# Fitting a nanobody to a cupin barrel

A tyrosine sits between two acidic residues on a strand of our target, Cupin 2 conserved barrel domain-containing protein, offering a nanobody an aromatic ring amid charged neighbors.

Target sequence: MKKYSLQKMTRGWFIGDFSPACLKTKAAEAGVKLYKKGDYEEAHFHKVATEVTAIISGKAKVNGRRYGAGDILVIEPGECADFLALEDVRTVVIKIPGAPNDKFIKEGPGNAEHCNPHGGKRKPLPRRRL

Starting nanobody: QVQLVESVGGLVQPGDSLRLSCAASGPSISKYLMAWFRQVPGKEREFVSHISRSGIANYADSVEGRFTISRDSAKRTVYLQMNTLAPEDTAAYYCAAVKGRFASLGNPDSIDSWGQGTLVTVSS

Structure prediction before any mutation:
């Protein structure tokens, strides 16, 4: 077996059709993301991939709703999500399929409706039961 | 670089409301995350609120439900509506701008542009 270091991966991405990668494939992309308190990513969407983000530690706000450790978010193609770290946060992210150049940013005022946001509503999404 | 100028703050009573504005000049602010910070003398600047490029707003816990951030891209202006003001809201308030898709709001050194600050005093 071969050993790799997460620190040597580009922005925590370690599986996918890119370099460096521990496993090159177009089937999926996988990464570990590390955020500091107050880190914010602008809303973006994917046209092809479904993104699954598991919060491993810390608390975050996504589309105006709060999430914590053990929460898993499934973000469908065309669905926008932002990300605000309310404390230091670690996530695992998987995107299926591993579509290259599939990240799109909505810019300017009024874009939020196209991103399917939960704007004025502050209720958390229910956790799915097995 | 965008230049930012806050409106004049003021002296108000507990329970009062005050609206701050931040006028931007230079490039369009449509590509900027806009934010408000505040600073009590002797303390570091603390995050109050931001509004993303797509219009998504977030707030510090201490002000959520009382303060509202908004932006008007046509007027190149960002607003902070402050309701139910309390003495602990007394601070210098700063408008801030971050260009790009990623912002480190917990690190003041990552902010691209700051306003001059405006003082808000809530009598005790």
């Amino acid at each position: 077996m071969k050993k790799y270091s997460l620190q040597k991966m580009t922005r925590g991405w370690f599986i996918g059709d890119f370099s460096p990668a521990c496993l090159k494939t177009k089937a999926a992309e996988a990464g570990v993301k590390l955020y500091k308190k107050g880190d914010y990513e602008e809303a973006h969407f994917h046209k092809v991939a479904t993104e699954v983000t598991a919060i491993i530690s810390g608390k975050a706000k996504v589309n105006g709703r709060r999430y914590g450790a053990g929460d898993i978010l499934v973000i469908e193609p065309g669905e926008c999500a932002d990300f605000l770290a309310l404390e230091d946060v670690r996530t695992v992210v998987i995107k299926i399929p591993g579509a290259p150049n599939d990240k799109f940013i909505k810019e300017g005022p009024g874009n939020a409706e196209h991103c399917n946001p939960h704007g004025g509503k502050r209720k958390p999404l229910p956790r799915r039961r097995l | 670089q965008v230049q930012l100028v806050e409106s004049v703050g003021g002296l108000v009573q507990p329970g009062d409301s005050l609206r701050l504005s931040c006028a931007a000049s230079g490039p369009s602010i449509s590509k900027y995350l806009m934010a408000w910070f505040r600073q009590v003398p002797g303390k570091e600047r603390e995050f109050v609120s931001h509004i993303s490029r797509s219009g998504i707003a977030n707030y510090a816990d201490s002000v959520e439900g009382r303060f509202t951030i908004s932006r008007d891209s046509a007027k190149r202006t960002v607003y902070l509506q402050m309701n139910t003001l309390a003495p602990e809201d007394t601070a210098a308030y700063y408008c801030a701008a971050v260009k790009g898709r990623f912002a480190s709001l917990g690190n003041p050194d990552s902010i691209d542009s700051w306003g001059q600050g405006t003082l808000v005093t809530v009598s005790s």

All structures and binding changes here come from computational prediction, with nothing measured in the lab. Numbering is sequential along each chain, without an antibody scheme.

That tyrosine is target Y40, and the binder's L33, H50 and S52 gather around it. The binder's CDR3 loop makes backbone hydrogen bonds with target G38, Y40 and E42, while its framework residues D61 and E64 form salt bridges with a basic patch, target K61 and R66. Each mutant is made from, and compared with, the template: the best design so far.

## S54R, G100P and R101S

Problem: What happens with S54R in CDR2 and G100P and R101S in CDR3?

Solution: The trio is computed to be very unfavorable. In the template, binder S54 and G100 only graze the target, while R101 lies against target I105 and bonds to the backbone of target E42. The mutant cannot be placed reliably. Proline may distort CDR3, but its effect is not isolated.

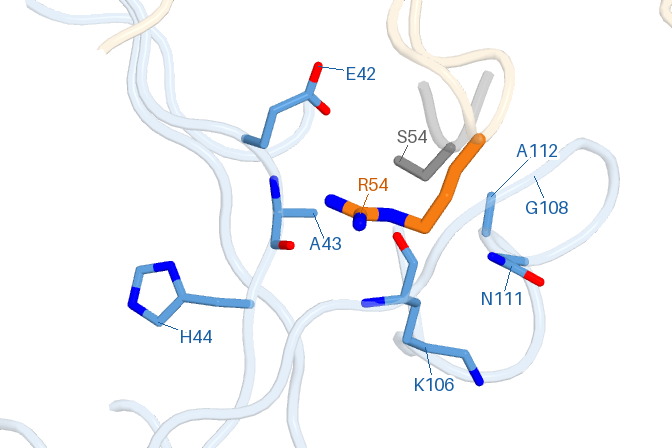
S54R overlaid on the template's pose, with the old side chain gray, the new one orange and target residues, including E42 and K106, blue. Dashes in these pictures mark polar contacts in a single prediction; only those that persist from model to model count as bonds in the text.

## S104G

Problem: How does removing a CDR3 side chain with S104G play out?

Solution: The modelled interaction gets weaker. Binder S104 hydrogen bonds to target D39, which glycine hardly reaches. Losing the hydroxyl probably explains the cost, despite a new salt bridge from binder R53 to target E42.

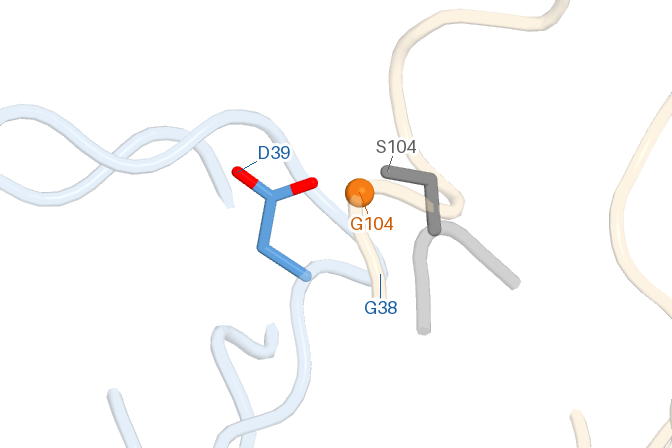
S104G beside target G38 and D39.

## K31R, S54D and G106V

Problem: What do K31R, S54D and G106V, one in each CDR, do together?

Solution: The calculation strongly disfavors them. All three original residues make only glancing contact. The valine now rests on target K37, but binder S52 and I56 lose their packing against target Y40 and D82. The aspartate may also be uncomfortable near acidic target E42.

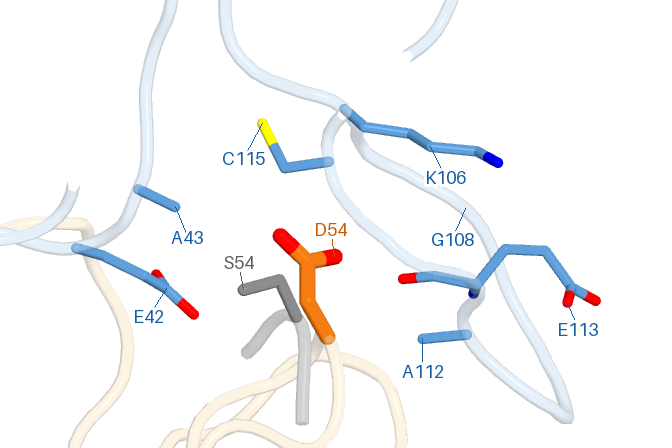
S54D among target E42, A43, K106 and C115.

## S30H, S54R and S104Q

Problem: How do the longer polar side chains of S30H, S54R and S104Q fare?

Solution: The modelled interaction becomes much weaker. The arginine forms a salt bridge with target E107, but the histidine finds no steady partner and the glutamine loses serine's hydrogen bond to target D39. The nanobody shifts, giving up CDR2 packing on target Y40, E42 and D82, which may outweigh the gains.

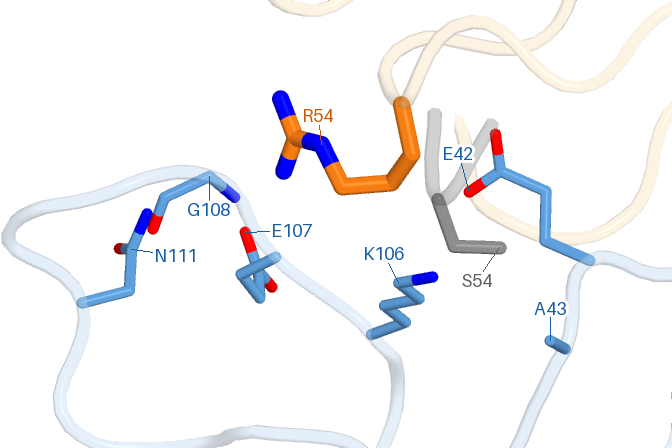
S54R with target E42, K106 and E107.

## I56L and F102L

Problem: What follows from two hydrophobic swaps, I56L in CDR2 and F102L in CDR3?

Solution: The pair is computed to be unfavorable. Binder L56 keeps the contact with target D82 and adds P117. However, binder F102 spans target D39, Y40 and E41, whereas leucine covers only E41, so the missing ring is the likelier cause.

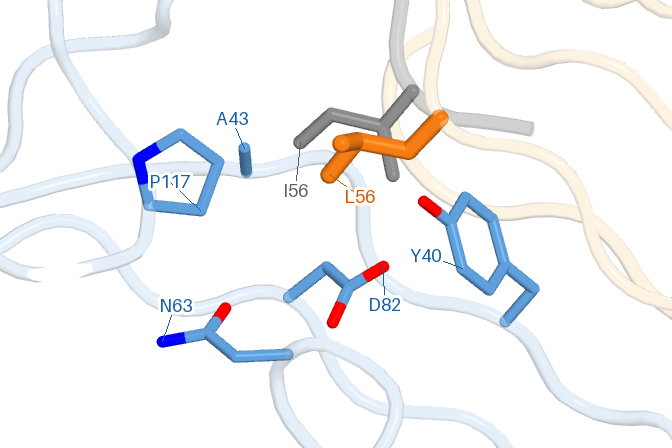
I56L near target D82 and P117.

## L33F and G100A

Problem: What does added bulk do in L33F and G100A?

Solution: This mutant is heavily disfavored by the calculation. Binder L33, in CDR1, originally sits against target Y40, and binder G100 brushes target E42. No dependable pose emerges afterward, so crowding at the tyrosine and strain in CDR3 are only guesses.

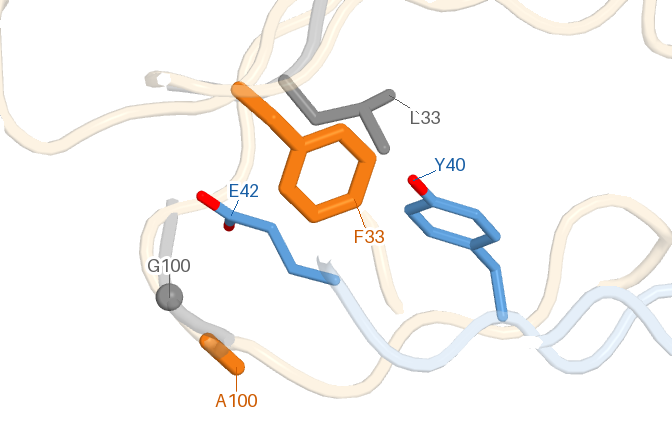
L33F and G100A with target Y40 and E42.

## L33P

Problem: What about L33P alone?

Solution: It is computed to be highly unfavorable. The binding pose again becomes uncertain. Proline is shorter than leucine and constrains the backbone, so it plausibly removes the packing against target Y40 or reshapes CDR1.

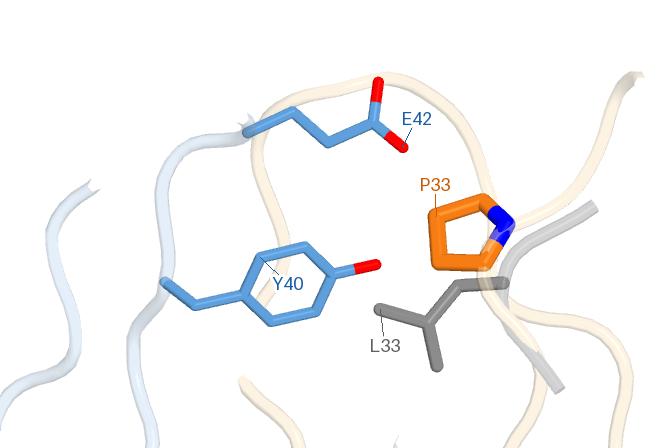
L33P beside target Y40 and E42.

## R101V, S104L and L105I

Problem: How does CDR3 respond to R101V, S104L and L105I?

Solution: The modelled interaction gets far weaker. In the template, these positions hydrogen bond to target E42, D39 and G38, respectively; the mutant has no trustworthy placement. Leucine cannot replace serine's hydroxyl, and the two beta-branched residues might disturb the backbone pairing.

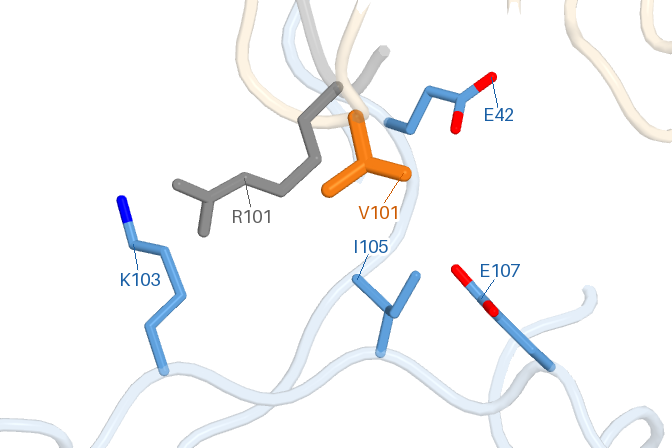
R101V near target E42, K103 and I105.

## I56Y

Problem: What does an aromatic ring in CDR2 do in I56Y?

Solution: The calculation favors it, and this mutant becomes the template. Isoleucine packs against target D82, while tyrosine also reaches target A43, C115, N116 and P117 and hydrogen bonds to the N116 backbone. A long ring with a polar tip seems to suit this partly polar surface. Elsewhere, binder S54 gains hydrogen bonds to target E42, and binder K31 a salt bridge to target E107.

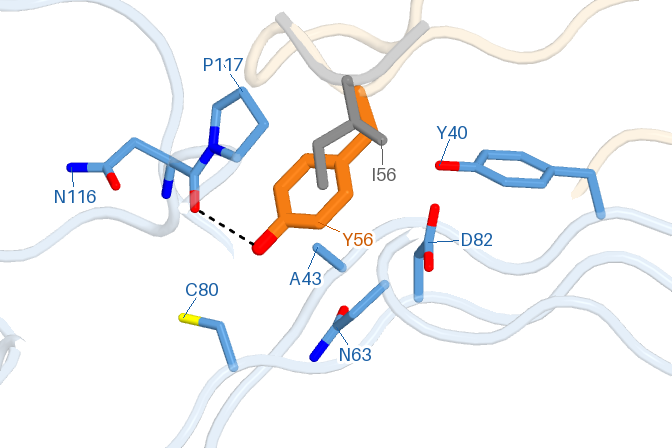
I56Y among target A43, D82, N116 and P117.

## G55Y and Y56R

Problem: What happens when neighbors change together, as G55Y and Y56R?

Solution: The modelled interaction gets stronger, and both mutations are carried forward. Binder G55 only skims target P117, but Y55 lies on target G108 and P109. Binder R56 trades the contacts with target C115 through P117 for a salt bridge to D82 and a hydrogen bond to N63. Binder R53 gains a backbone bond to target G108, though binder S52 and S54 lose their bonds to target E42. Charge pairing and new packing could both contribute.

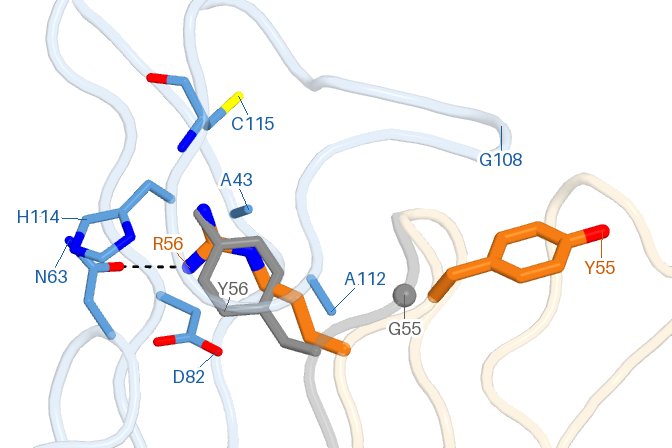
G55Y and Y56R with target N63, D82 and G108.

## Y55R, N58L and R101Y

Problem: Where do Y55R, N58L and R101Y take the design?

Solution: They are computed to be very unfavorable. The mutations remove the ring lying on target G108 and P109, the amide bonded to target K61, and the arginine against target E42 and I105. Without a reliable pose for the mutant, the cause stays unresolved.

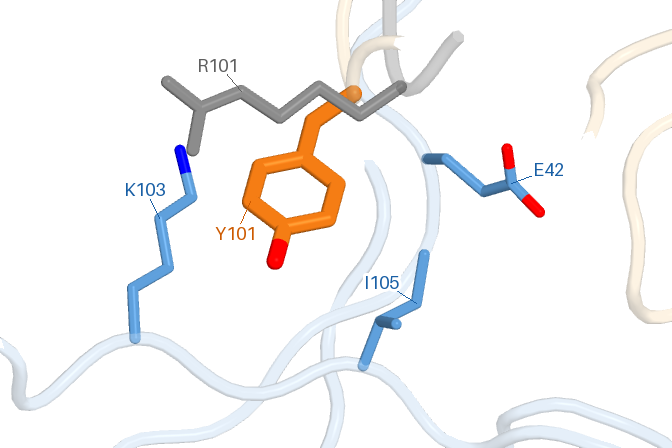
R101Y beside target E42, K103 and I105.

## N58D and L105I

Problem: How do the similarly sized replacements N58D and L105I fare?

Solution: The calculation disfavors them by a wide margin. Binder D58 turns a hydrogen bond with target K61 into a salt bridge, but binder E64 loses its bridges to target K61 and R66. Binder I105 keeps the backbone bond to target G38 and now leans on target Y40, which binder H50 stops packing against. Each newcomer may be displacing an established partner.

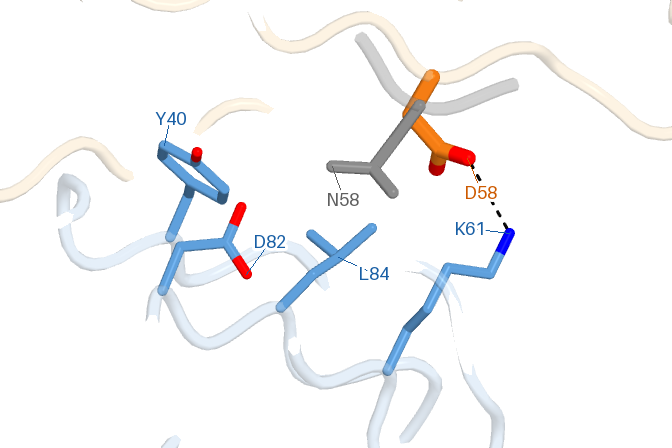
N58D near target K61 and L84.

## S54H, Y55G and F102Q

Problem: What is the effect of S54H, Y55G and F102Q?

Solution: The modelled interaction is much weaker. Binder position 54 exchanges contact with target K106 for E42 and I105. Glycine gives up the packing on target G108 and P109, glutamine gives up that on target D39 and E41, and binder R53 loses its backbone-mediated bonds. Removing both rings probably costs more than histidine returns.

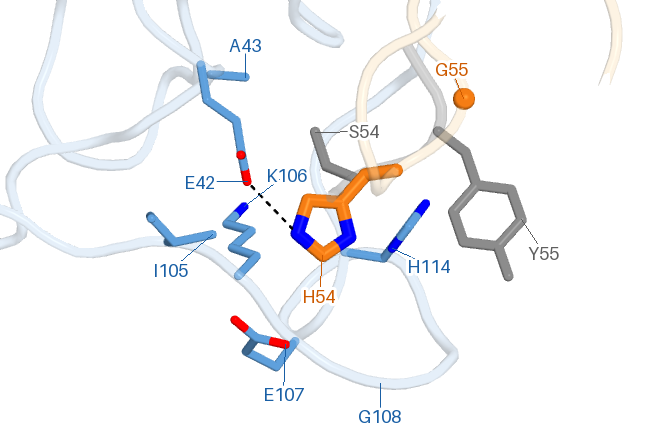
S54H and Y55G among target E42, I105 and G108.

## L33K and L105V

Problem: What comes of replacing two leucines, with L33K and L105V?

Solution: The pair is computed to be strongly unfavorable. In the template, binder L33 touches target Y40 and binder L105 pairs with the target G38 backbone. The mutant's pose is uncertain, though partly burying a charge beside the tyrosine is a plausible penalty.

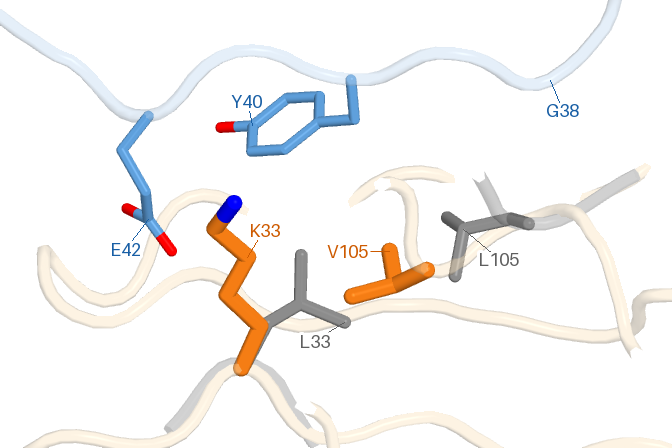
L33K and L105V overlaid on the template's pose, with target G38, Y40 and E42.

## S30N, K99Y and R101Y

Problem: How does S30N in CDR1 combine with K99Y and R101Y in CDR3?

Solution: The combination is computed to be favorable, and all three join the template. Binder N30 just brushes target E107, and position 99 has no stable target contact before or after. Binder Y101 preserves arginine's backbone bond to target E42 and its packing on I105, while binder S52 and S54 regain hydrogen bonds to target E42.

Less positive charge near target K103 may help, but no single mutation can take the credit. R101Y also appears in a disfavored mutant above, so its company evidently matters.

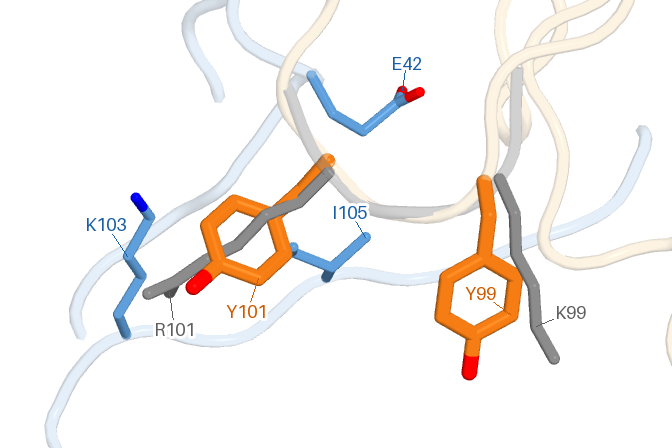
R101Y and K99Y with target E42, K103 and I105.

## S104Y

Problem: What if S104Y puts the hydroxyl on a ring?

Solution: The modelled interaction weakens sharply. Tyrosine packs against target D39 but loses serine's hydrogen bond, and binder E64 loses its salt bridge to target K61. As the glycine and glutamine mutants also suggest, the bond seems to need a hydroxyl close to the backbone.

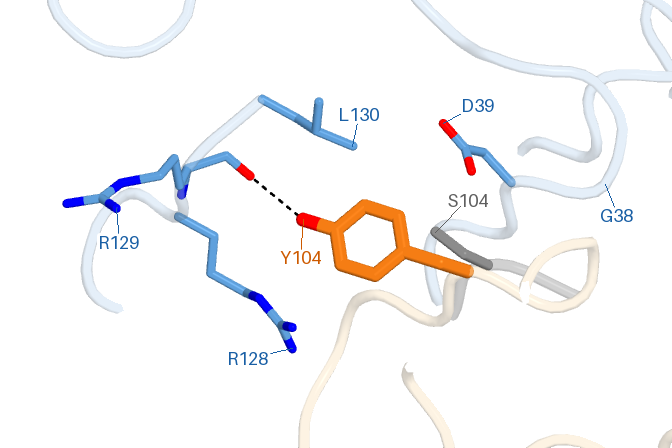
S104Y near target G38, D39 and R128.

## F102V

Problem: What does F102V do by itself?

Solution: It is disfavored by the calculation. Phenylalanine lies across target D39 and E41, whereas valine merely grazes target Y40. Binder L105 gains packing on target G38, but that apparently cannot make up for the ring's reach.

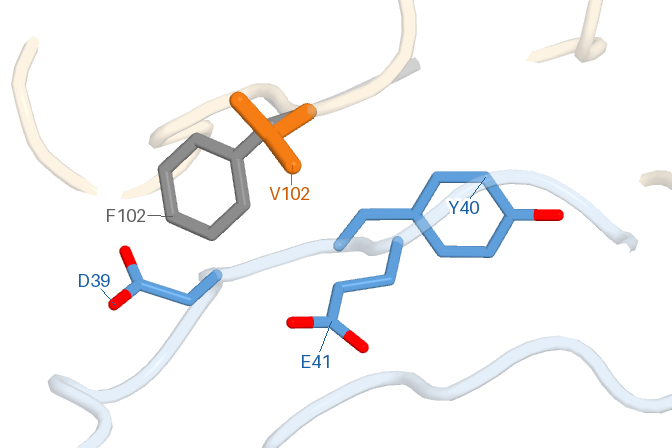
F102V beside target D39, Y40 and E41.

## R53Y and F102P

Problem: What results from R53Y in CDR2 with F102P in CDR3?

Solution: The modelled interaction gets far weaker. Binder Y53 rests on target E42, I105 and E107, but lacks arginine's salt bridge to E107 and backbone bond to G108. Proline loses the packing on target D39 and E41, and binder Y101 loses its backbone bond to target E42, perhaps because the adjacent proline bends the loop.

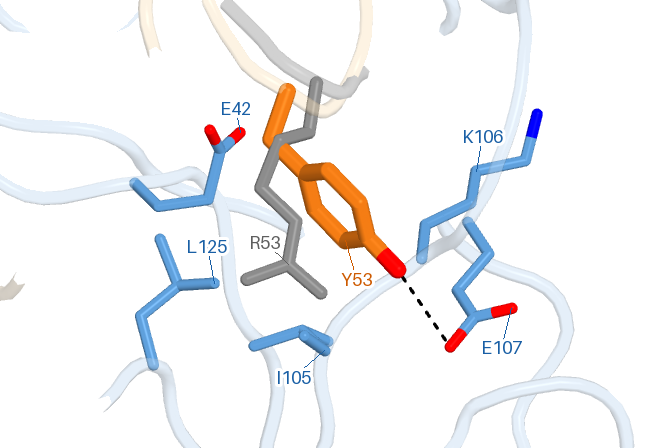
R53Y among target E42, I105 and E107.

## The resulting design

The best design overall carries S30N, G55Y, I56R (by way of tyrosine), K99Y and R101Y. Its predicted interaction is far stronger than the starting nanobody's, and its interface is modelled with confidence.

Final sequence: QVQLVESVGGLVQPGDSLRLSCAASGPSINKYLMAWFRQVPGKEREFVSHISRSYRANYADSVEGRFTISRDSAKRTVYLQMNTLAPEDTAAYYCAAVYGYFASLGNPDSIDSWGQGTLVTVSS

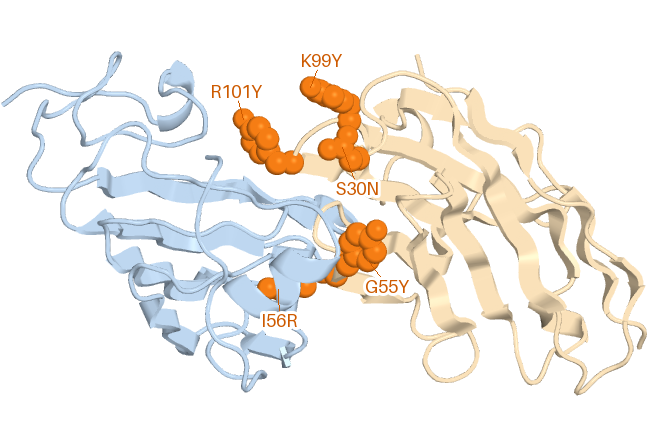
The final complex, with the target pale blue, the binder pale orange and side chains that differ from the start as orange spheres.

## What this target wants

The predictions favor a CDR3 whose backbone pairs with target G38, Y40 and E42, with a broad ring at binder position 102 and a small hydroxyl at 104 for target D39. They also favor keeping binder L33 against target Y40. Tyrosine fits at binder position 101, at least alongside N30 and Y99.

In CDR2, the preferred arrangement has an aromatic residue at 55 for target G108 and P109, and arginine at 56 for target D82 and N63. It retains R53 for target E107 and serines at 52 and 54 for target E42, while binder N58, D61 and E64 meet the basic patch.

The calculations argue against shrinking binder F102, replacing S104 or putting proline at 33. Less certainly, since these mutations come in groups, they discourage bulky or charged residues at 54, beta-branched residues at 105, and proline in CDR3.